The target is a (2Fe-2S)-binding protein from Ralstonia, or possibly one domain of it: MSHAVSIPLAELPQGQRKLIWIADRCVALFNIDGAVYAIDNACPHQGAALANGPLEGTWLRCPAHGLRFNLAAPATGLCLTHVPISIANDTLTVTLGGPPNSA

And here is our starting binder, a minibinder of 91 residues: SRRLRRYFLKDVRFFDEALRDLREAIKEDAPLFDARFEYENVPQLEKFIVETLKKMDEKDRKEFEGIAEEYRKKLIIHTALFEKYAKRKLQ

Predicted starting complex, target first:
């Protein structure tokens, strides 16, 4: 069963980040220079929460162990779990459990 | 314990993935800013491998010490690879 949560894009201004819950998963949202990224908040290393980690450009550092992940290039060896998003009519929709491309 | 063994082997796998990502960044002539971040994961993961090994009991430590030494050698080689790349990018 897939789950979707929609929020106004205005709730995630440029330079901001936000946590949302979709069913039983915590998703971290980032707006970096107008580009929106959505990831599972659990660090792939040992499950630490990622949302409060330092950012340099699109590089997010896990606060627990300092490993670095590129939000913009998910093909890194320490792959983040990206969550599908779409933006339409100033609304950000985040979808869990469905195919990556719904439209 | 079984937890420490699992963490050790996970960090070994992540080390290999980080090295692969560094090599790919260099192959694709990535900006030094990005290549530096790919590089920095490698020594961090080697550090975790060594630290986890030190927490193991003697039986497990003997089982895995050869792997830790192999990965220390890989770190040395890939540090030199990155330094050569960084020098070239700064010229």
């Amino acid at each position: 069963m897939s789950h979707a949560v929609s929020i106004p894009l205005a709730e995630l201004p440029q330079g901001q980040r936000k946590l949302i819950w979709i069913a039983d998963r915590c998703v971290a949202l980032f707006n970096i220079d107008g580009a929106v990224y959505a990831i599972d908040n659990a660090c792939p290393h040992q499950g630490a929460a990622l949302a409060n980690g330092p950012l340099e450009g699109t590089w997010l550092r896990c606060p627990a162990h300092g490993l670095r992940f590129n939000l913009a290039a998910p093909a890194t060896g320490l792959c983040l779990t990206h969550v599908p998003i779409s933006i339409a009519n100033d609304t950000l929709t985040v979808t869990l459990g469905g195919p990556p491309n719904s439209a | 314990s079984r937890r420490l063994r699992r963490y050790f082997l996970k960090d070994v796998r992540f080390f290999d993935e980080a090295l692969r990502d560094l090599r790919e960044a260099i192959k694709e002539d990535a900006p030094l800013f990005d290549a530096r971040f790919e590089y920095e994961n490698v020594p961090q993961l080697e550090k975790f491998i060594v630290e986890t090994l030190k927490k193991m009991d003697e039986k497990d430590r003997k089982e895995f010490e050869g792997i830790a030494e192999e990965y220390r050698k890989k770190l040395i080689i890939h540090t030199a690879l990155f330094e050569k790349y960084a020098k070239r990018k700064l010229q």

The site combines strand residues of the target, including Trp59, Leu67 and Arg68, with loops bearing Pro44, His45, His65, Gly77 and Leu78. The binder's first helix lies along the loops, with Lys10 and Asp11 hydrogen bonding to target His45 and Phe14 resting against it. Its second helix runs from Phe33, beside target Trp59, to Phe48, beside target His65.

All the structures and binding effects we discuss are computed by a predictive model, and none is measured. Each step mutates the incumbent, the best design so far, and is compared with it.

We begin with Asp21Asn, and predicted affinity rises. Asp21, on the first helix, only grazes the target loop from Ala75 to Leu78, and the neutral amide grazes just Leu78. Elsewhere, binder Gln44 loses its hydrogen bond to the backbone of target His65. These contacts don't explain the gain, but Asn21 is carried forward.

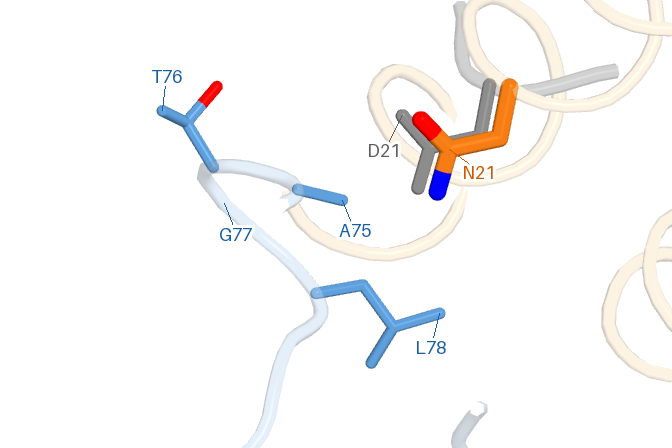
Asp21Asn beside target Ala75, Thr76, Gly77 and Leu78, with the old side chain gray, the new one orange and target residues blue. Each close-up shows one of several predicted models, with close polar atoms joined by dashes; the text follows the consensus of the predictions, so the two can differ.

Next comes Glu40Lys + Phe48Gly. Predicted affinity falls sharply, and the model cannot place the binder reliably. Glu40 has a salt bridge with target Arg68, while Phe48 covers target His45, His65 and Leu67. Lysine brings a like charge toward the arginine and glycine removes the ring entirely, so either could be responsible.

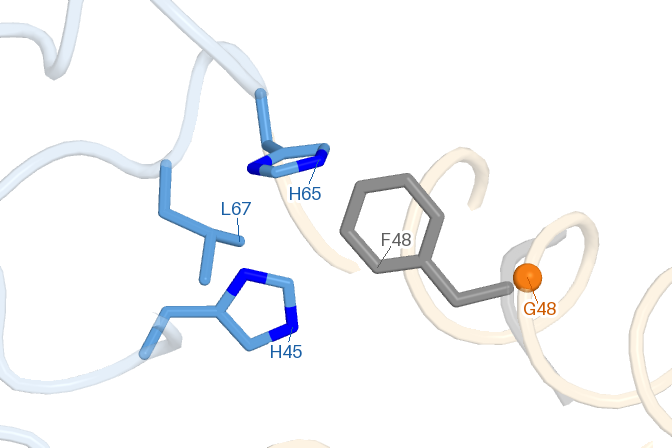
Phe48Gly near target His45, His65 and Leu67, with the variant laid onto the earlier design's pose.

With Phe37Asn, predicted binding is reduced. The ring, on the second helix, lies against target Glu56, Trp59 and Arg68, whereas the asparagine meets only Ala73. The binder repositions, bringing its Phe33 to target Asn70 and Ala73 and drawing its Lys10 and Phe14 off target Pro44. The new contacts apparently don't compensate for the old.

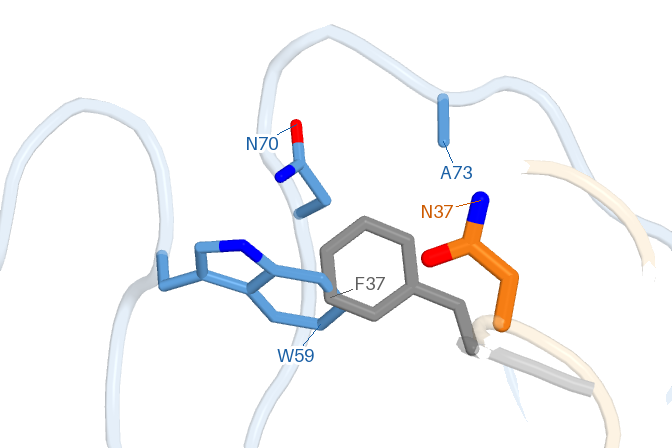
Phe37Asn with target Trp59, Asn70 and Ala73, the old binder laid onto the new pose.

Glu38Asp ranks far lower, leaving no dependable model of the complex. Glu38 rests against target Trp59. Aspartate keeps the charge but is one methylene shorter and less comfortable in a helix, so reach or helix stability may be what matters.

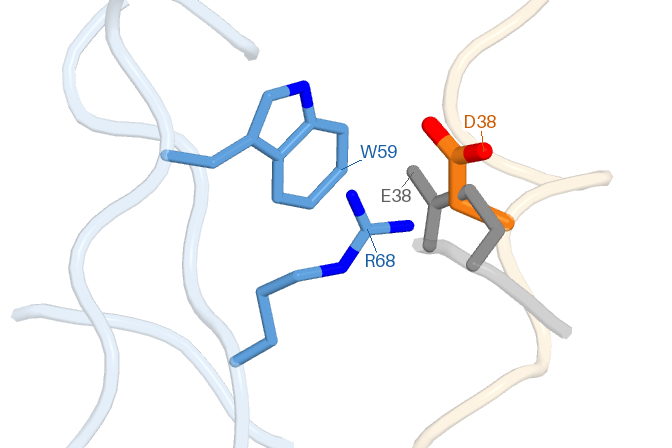
Glu38Asp beside target Trp59 and Arg68.

For Phe37Leu + Glu40Asn, predicted affinity decreases steeply. Leu37 keeps the ring's contact with target Trp59 but exchanges Glu56 and Arg68 for Ala73. Asn40 also lies against Trp59, with no charge for a salt bridge to Arg68. As the binder moves, its Lys10 loses hydrogen bonds to the backbone of target Pro44 and His45. Both helices thus give something up, though we cannot divide the cost between the mutations.

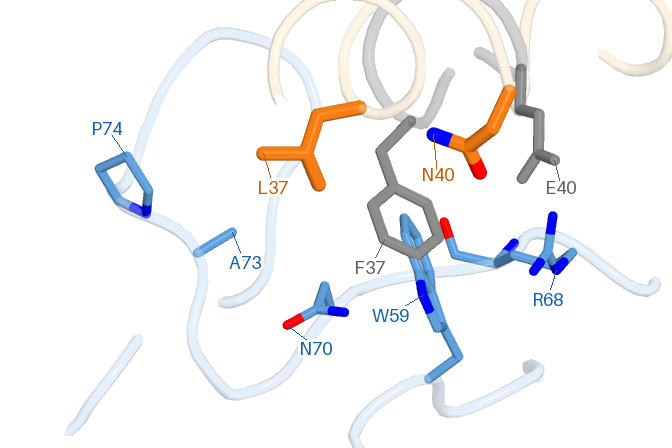
Phe37Leu + Glu40Asn near target Trp59, Arg68 and Ala73, the old binder laid onto the new pose.

Now Phe48Val, where predicted binding is greatly reduced. The phenylalanine spans target His45, His65 and Leu67, while valine touches only His65, and the binder settles differently. A short, beta-branched side chain probably reaches too little of this patch, and it suits a helix less well.

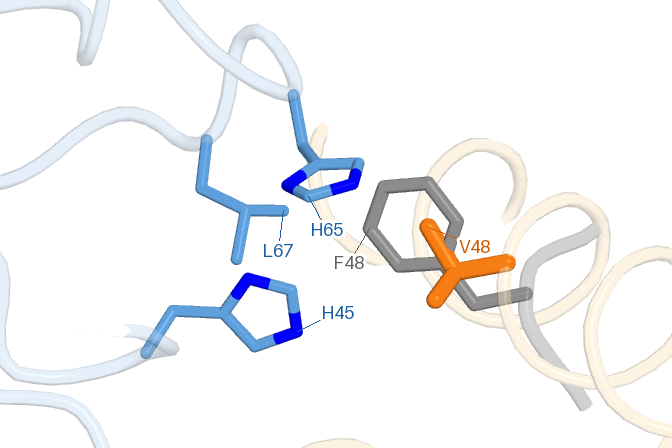
Phe48Val with target His45, His65 and Leu67.

Asn41Trp sends predicted affinity far down, and the binder's placement becomes uncertain. Asn41 sits among target Leu67, Arg68 and Leu78 and hydrogen bonds to the backbone of Arg68. An indole is probably too bulky for that space and unlikely to reproduce the bond.

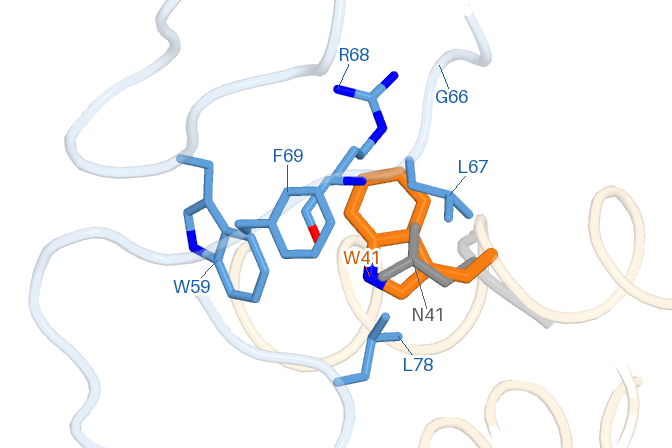
Asn41Trp among target Trp59, Leu67, Arg68 and Leu78, with the variant laid onto the earlier design's pose.

One helical turn along, Leu45Tyr also ranks much lower, again without a trustworthy arrangement of the two chains. Leu45 makes a simple hydrophobic contact with target Leu67. Tyrosine may crowd that spot or bury its hydroxyl without a partner.

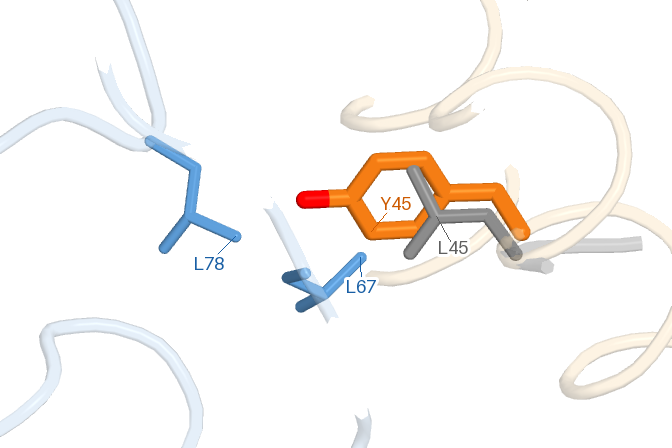
Leu45Tyr near target Leu67 and Leu78.

Then we have Phe37Asn + Phe48Leu, and predicted affinity increases. Asn37 only brushes target Trp59, Asn70 and Ala73, while Leu48 keeps target His65 and Leu67 and releases His45. In the adjusted pose, binder Asn21 hydrogen bonds to target Thr76 and binder Phe33 gains target Asn70 and Ala73, although binder Lys10 loses its backbone bonds.

Remember that Phe37Asn alone ranks lower on this same incumbent, so adding Leu48 turns the result around. Perhaps shrinking both rings lets the helix seat in a way that shrinking one does not. The pair is carried forward.

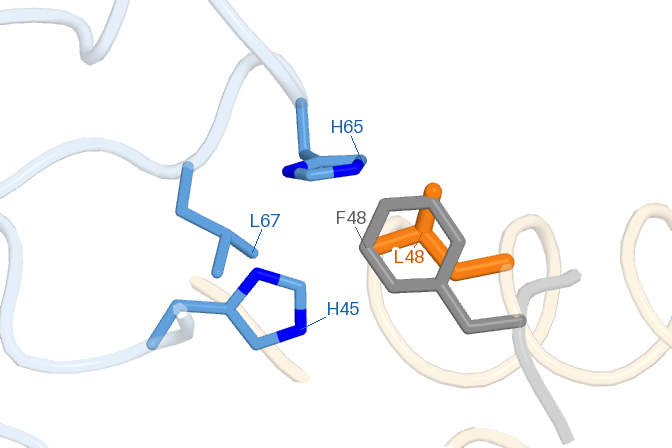
Phe48Leu beside target His45, His65 and Leu67.

Phe14Ile + Glu40Asp leaves predicted binding essentially unchanged. Phe14 touches target His45 and Leu78, and isoleucine retains only Leu78. Asp40, like the glutamate, contacts target Trp59 and forms a salt bridge with Arg68. Binder Lys10 regains a bond to the backbone of target His45, while binder Phe33 leaves target Asn70. Keeping a hydrophobic group and an acid seems sufficient here, and the incumbent stays.

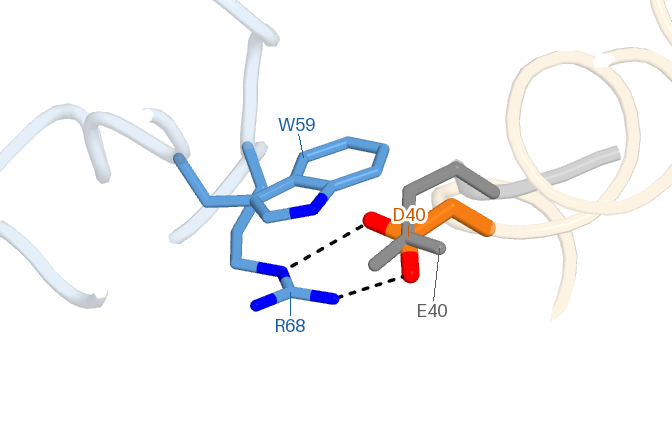
Glu40Asp with target Trp59 and Arg68.

With Gln44Tyr, predicted affinity falls a long way, and the model finds no convincing fit. In the incumbent, Gln44 again hydrogen bonds to the backbone of target His65 while lying against Leu67. A rigid ring probably cannot do both jobs in the space a flexible amide occupies.

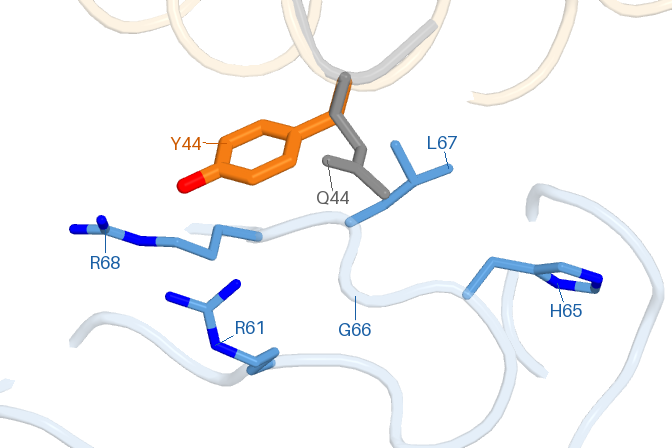
Gln44Tyr near target His65, Gly66, Leu67 and Arg68.

We come to Asn21Asp + Ala86Val, and predicted binding is improved. Position 21 returns to its original residue, trading a hydrogen bond with target Thr76 for contact with Gly77 and a bond to the backbone of Leu78. The binder shifts, and its Lys10 recovers the backbone bonds to target Pro44 and His45, while its Phe33 leaves target Asn70 and Ala73.

Position 86, on the third helix, has no consistent contact with the target as either residue, so any effect there is presumably indirect. We cannot credit either mutation alone, and both go into the new incumbent.

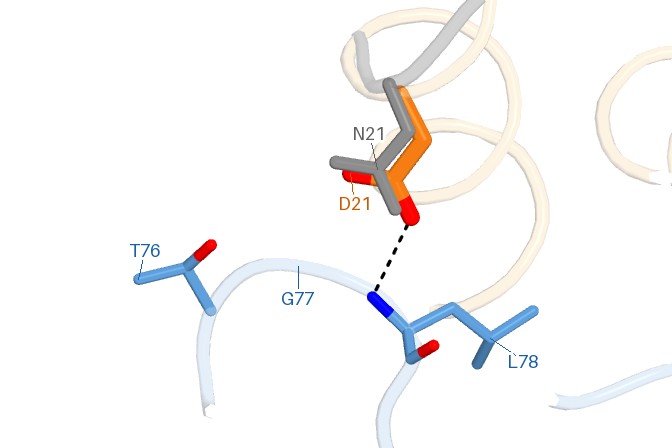
Asn21Asp beside target Thr76, Gly77 and Leu78, the old binder laid onto the new pose.

Asp21Glu + Glu38Arg ranks about level, so the incumbent stands. Glu21 preserves the contact with target Gly77 and the backbone bond to Leu78, and also leans against Leu78. Arg38 lies against target Trp59 just as glutamate does. Set beside Glu38Asp, this suggests that length matters more than charge at 38, though the backgrounds differ.

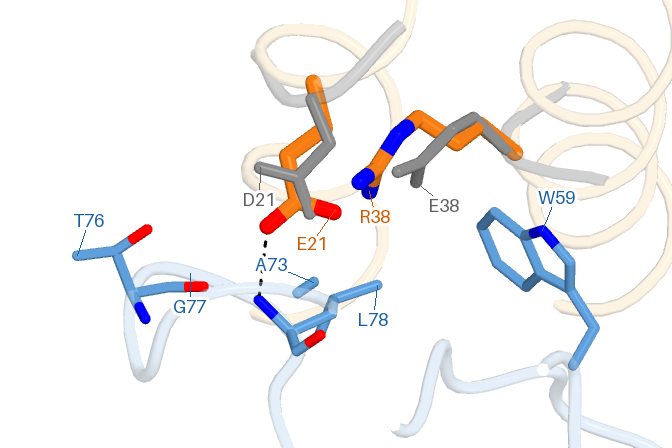
Asp21Glu + Glu38Arg with target Trp59, Gly77 and Leu78.

For Phe33Leu + Asn37Gln, predicted affinity decreases heavily. Phe33 rests on target Glu56 and Trp59, but leucine makes no lasting contact. In the incumbent, Asn37 now touches target Trp59 and hydrogen bonds to Arg68. The longer glutamine keeps Trp59 but bonds to the backbone of target Asn70 and Leu78 instead. The binder moves, its Lys10 lets go of target Pro44 and His45, and its Arg36 approaches the like charge of target Arg68. A renewed salt bridge from binder Glu40 evidently doesn't offset all this.

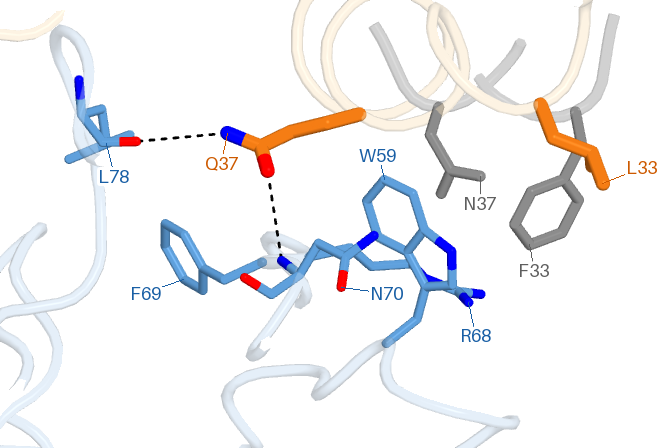
Phe33Leu + Asn37Gln near target Trp59, Arg68, Asn70 and Leu78, the old binder laid onto the new pose.

Tyr7Trp + Asn41Gln ranks far below the incumbent, with no reliable docking. Tyr7 touches target Gln46, and Asn41 bonds to the backbone of target Arg68 beside Leu78. Both replacements are larger. A tight fit at 41 would agree with the tryptophan result there, but position 7 could contribute too.

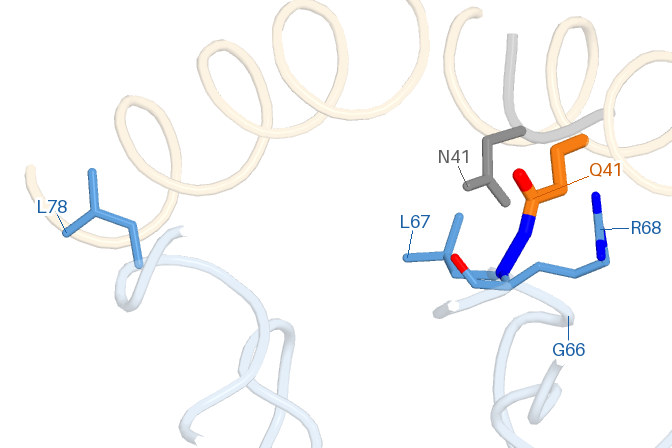
Asn41Gln among target Gly66, Leu67, Arg68 and Leu78.

With Asp34Glu + Glu40Arg, predicted binding is strongly reduced. Asp34 hydrogen bonds to target Trp59, and the longer glutamate holds no regular contact. Position 40 goes from touching target Arg68 to touching Trp59, plausibly because two arginines repel. The binder is displaced, and its Lys10 again loses target Pro44 and His45. Either mutation could drive the loss.

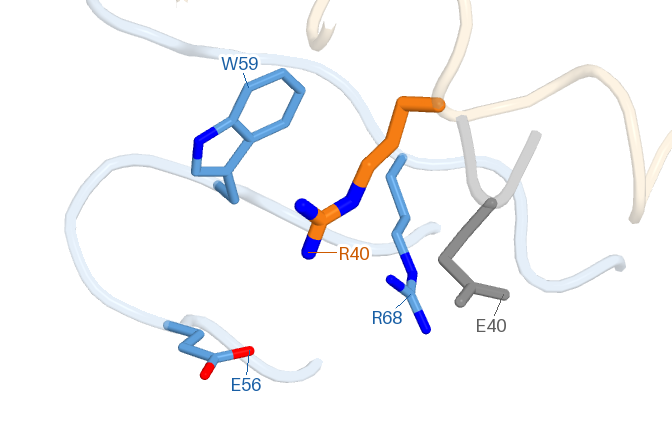
Glu40Arg with target Glu56, Trp59 and Arg68.

Asn37Phe restores the original ring, and predicted affinity falls markedly. Phenylalanine once more covers target Glu56, Trp59 and Arg68, and binder Glu40 regains its salt bridge. However, the hydrogen bond from 37 to target Arg68 disappears, binder Asp21 and Asn41 lose their holds on target Leu78, and binder Lys10 no longer rests against target His45. In this background, the ring seems to win local contact at the expense of the fit elsewhere.

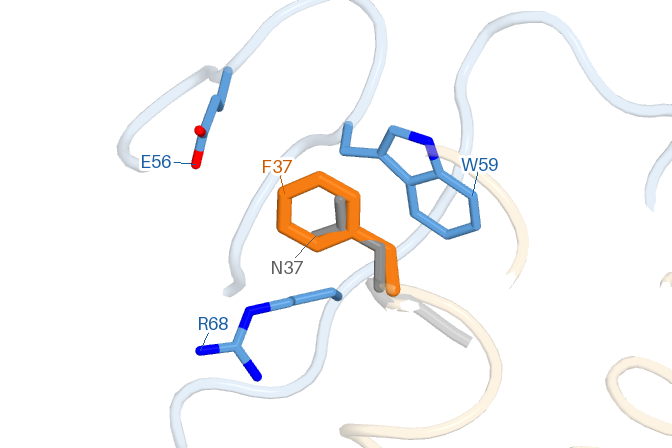
Asn37Phe beside target Glu56, Trp59 and Arg68.

The best design overall therefore carries Phe37Asn + Phe48Leu + Ala86Val, with position 21 back at aspartate. Its predicted affinity is far higher than that of the starting binder, and its interface is modelled with confidence.

Here is its sequence: SRRLRRYFLKDVRFFDEALRDLREAIKEDAPLFDARNEYENVPQLEKLIVETLKKMDEKDRKEFEGIAEEYRKKLIIHTALFEKYVKRKLQ

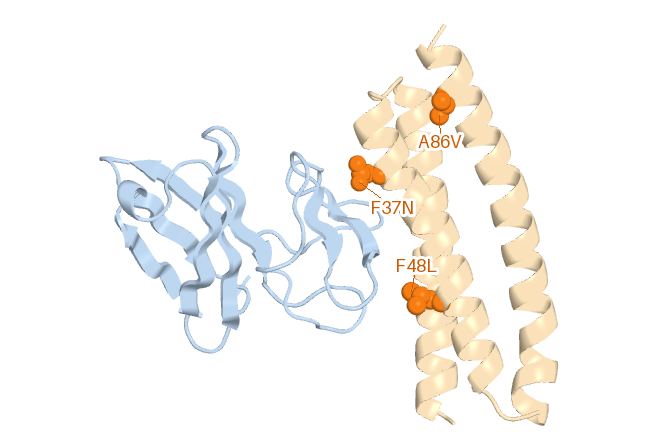
The whole final complex, with the target pale blue, the binder pale orange and the side chains that differ from the start as orange spheres.

So what does this target want? The predictions favor a second helix with compact amides at its center: Asn41 and Gln44 bonding to the target backbone at Arg68 and His65, and Leu45 against target Leu67. They favor Asn37 together with Leu48, since asparagine ranks below phenylalanine at 37 when 48 is phenylalanine, and well above it in the final background.

Around target Trp59, the favored design keeps an aromatic Phe33, a short hydrogen-bonding Asp34 and a long side chain at 38, apparently of either charge. It keeps an acid at 40, near target Arg68, although the evidence at 33, 34 and 40 comes only from paired mutations. On the first helix it has Tyr7 against target Gln46, Lys10 and Asp11 bonding to the His45 loop, a hydrophobic residue at 14, and aspartate or glutamate at 21 reaching the backbone of target Leu78.

The predictions argue against bulky aromatics at 41, 44 and 45, against aspartate at 38 and against shrinking 48 as far as valine. More tentatively, they disfavor a positive charge at 40 and longer amides at 37 and 41.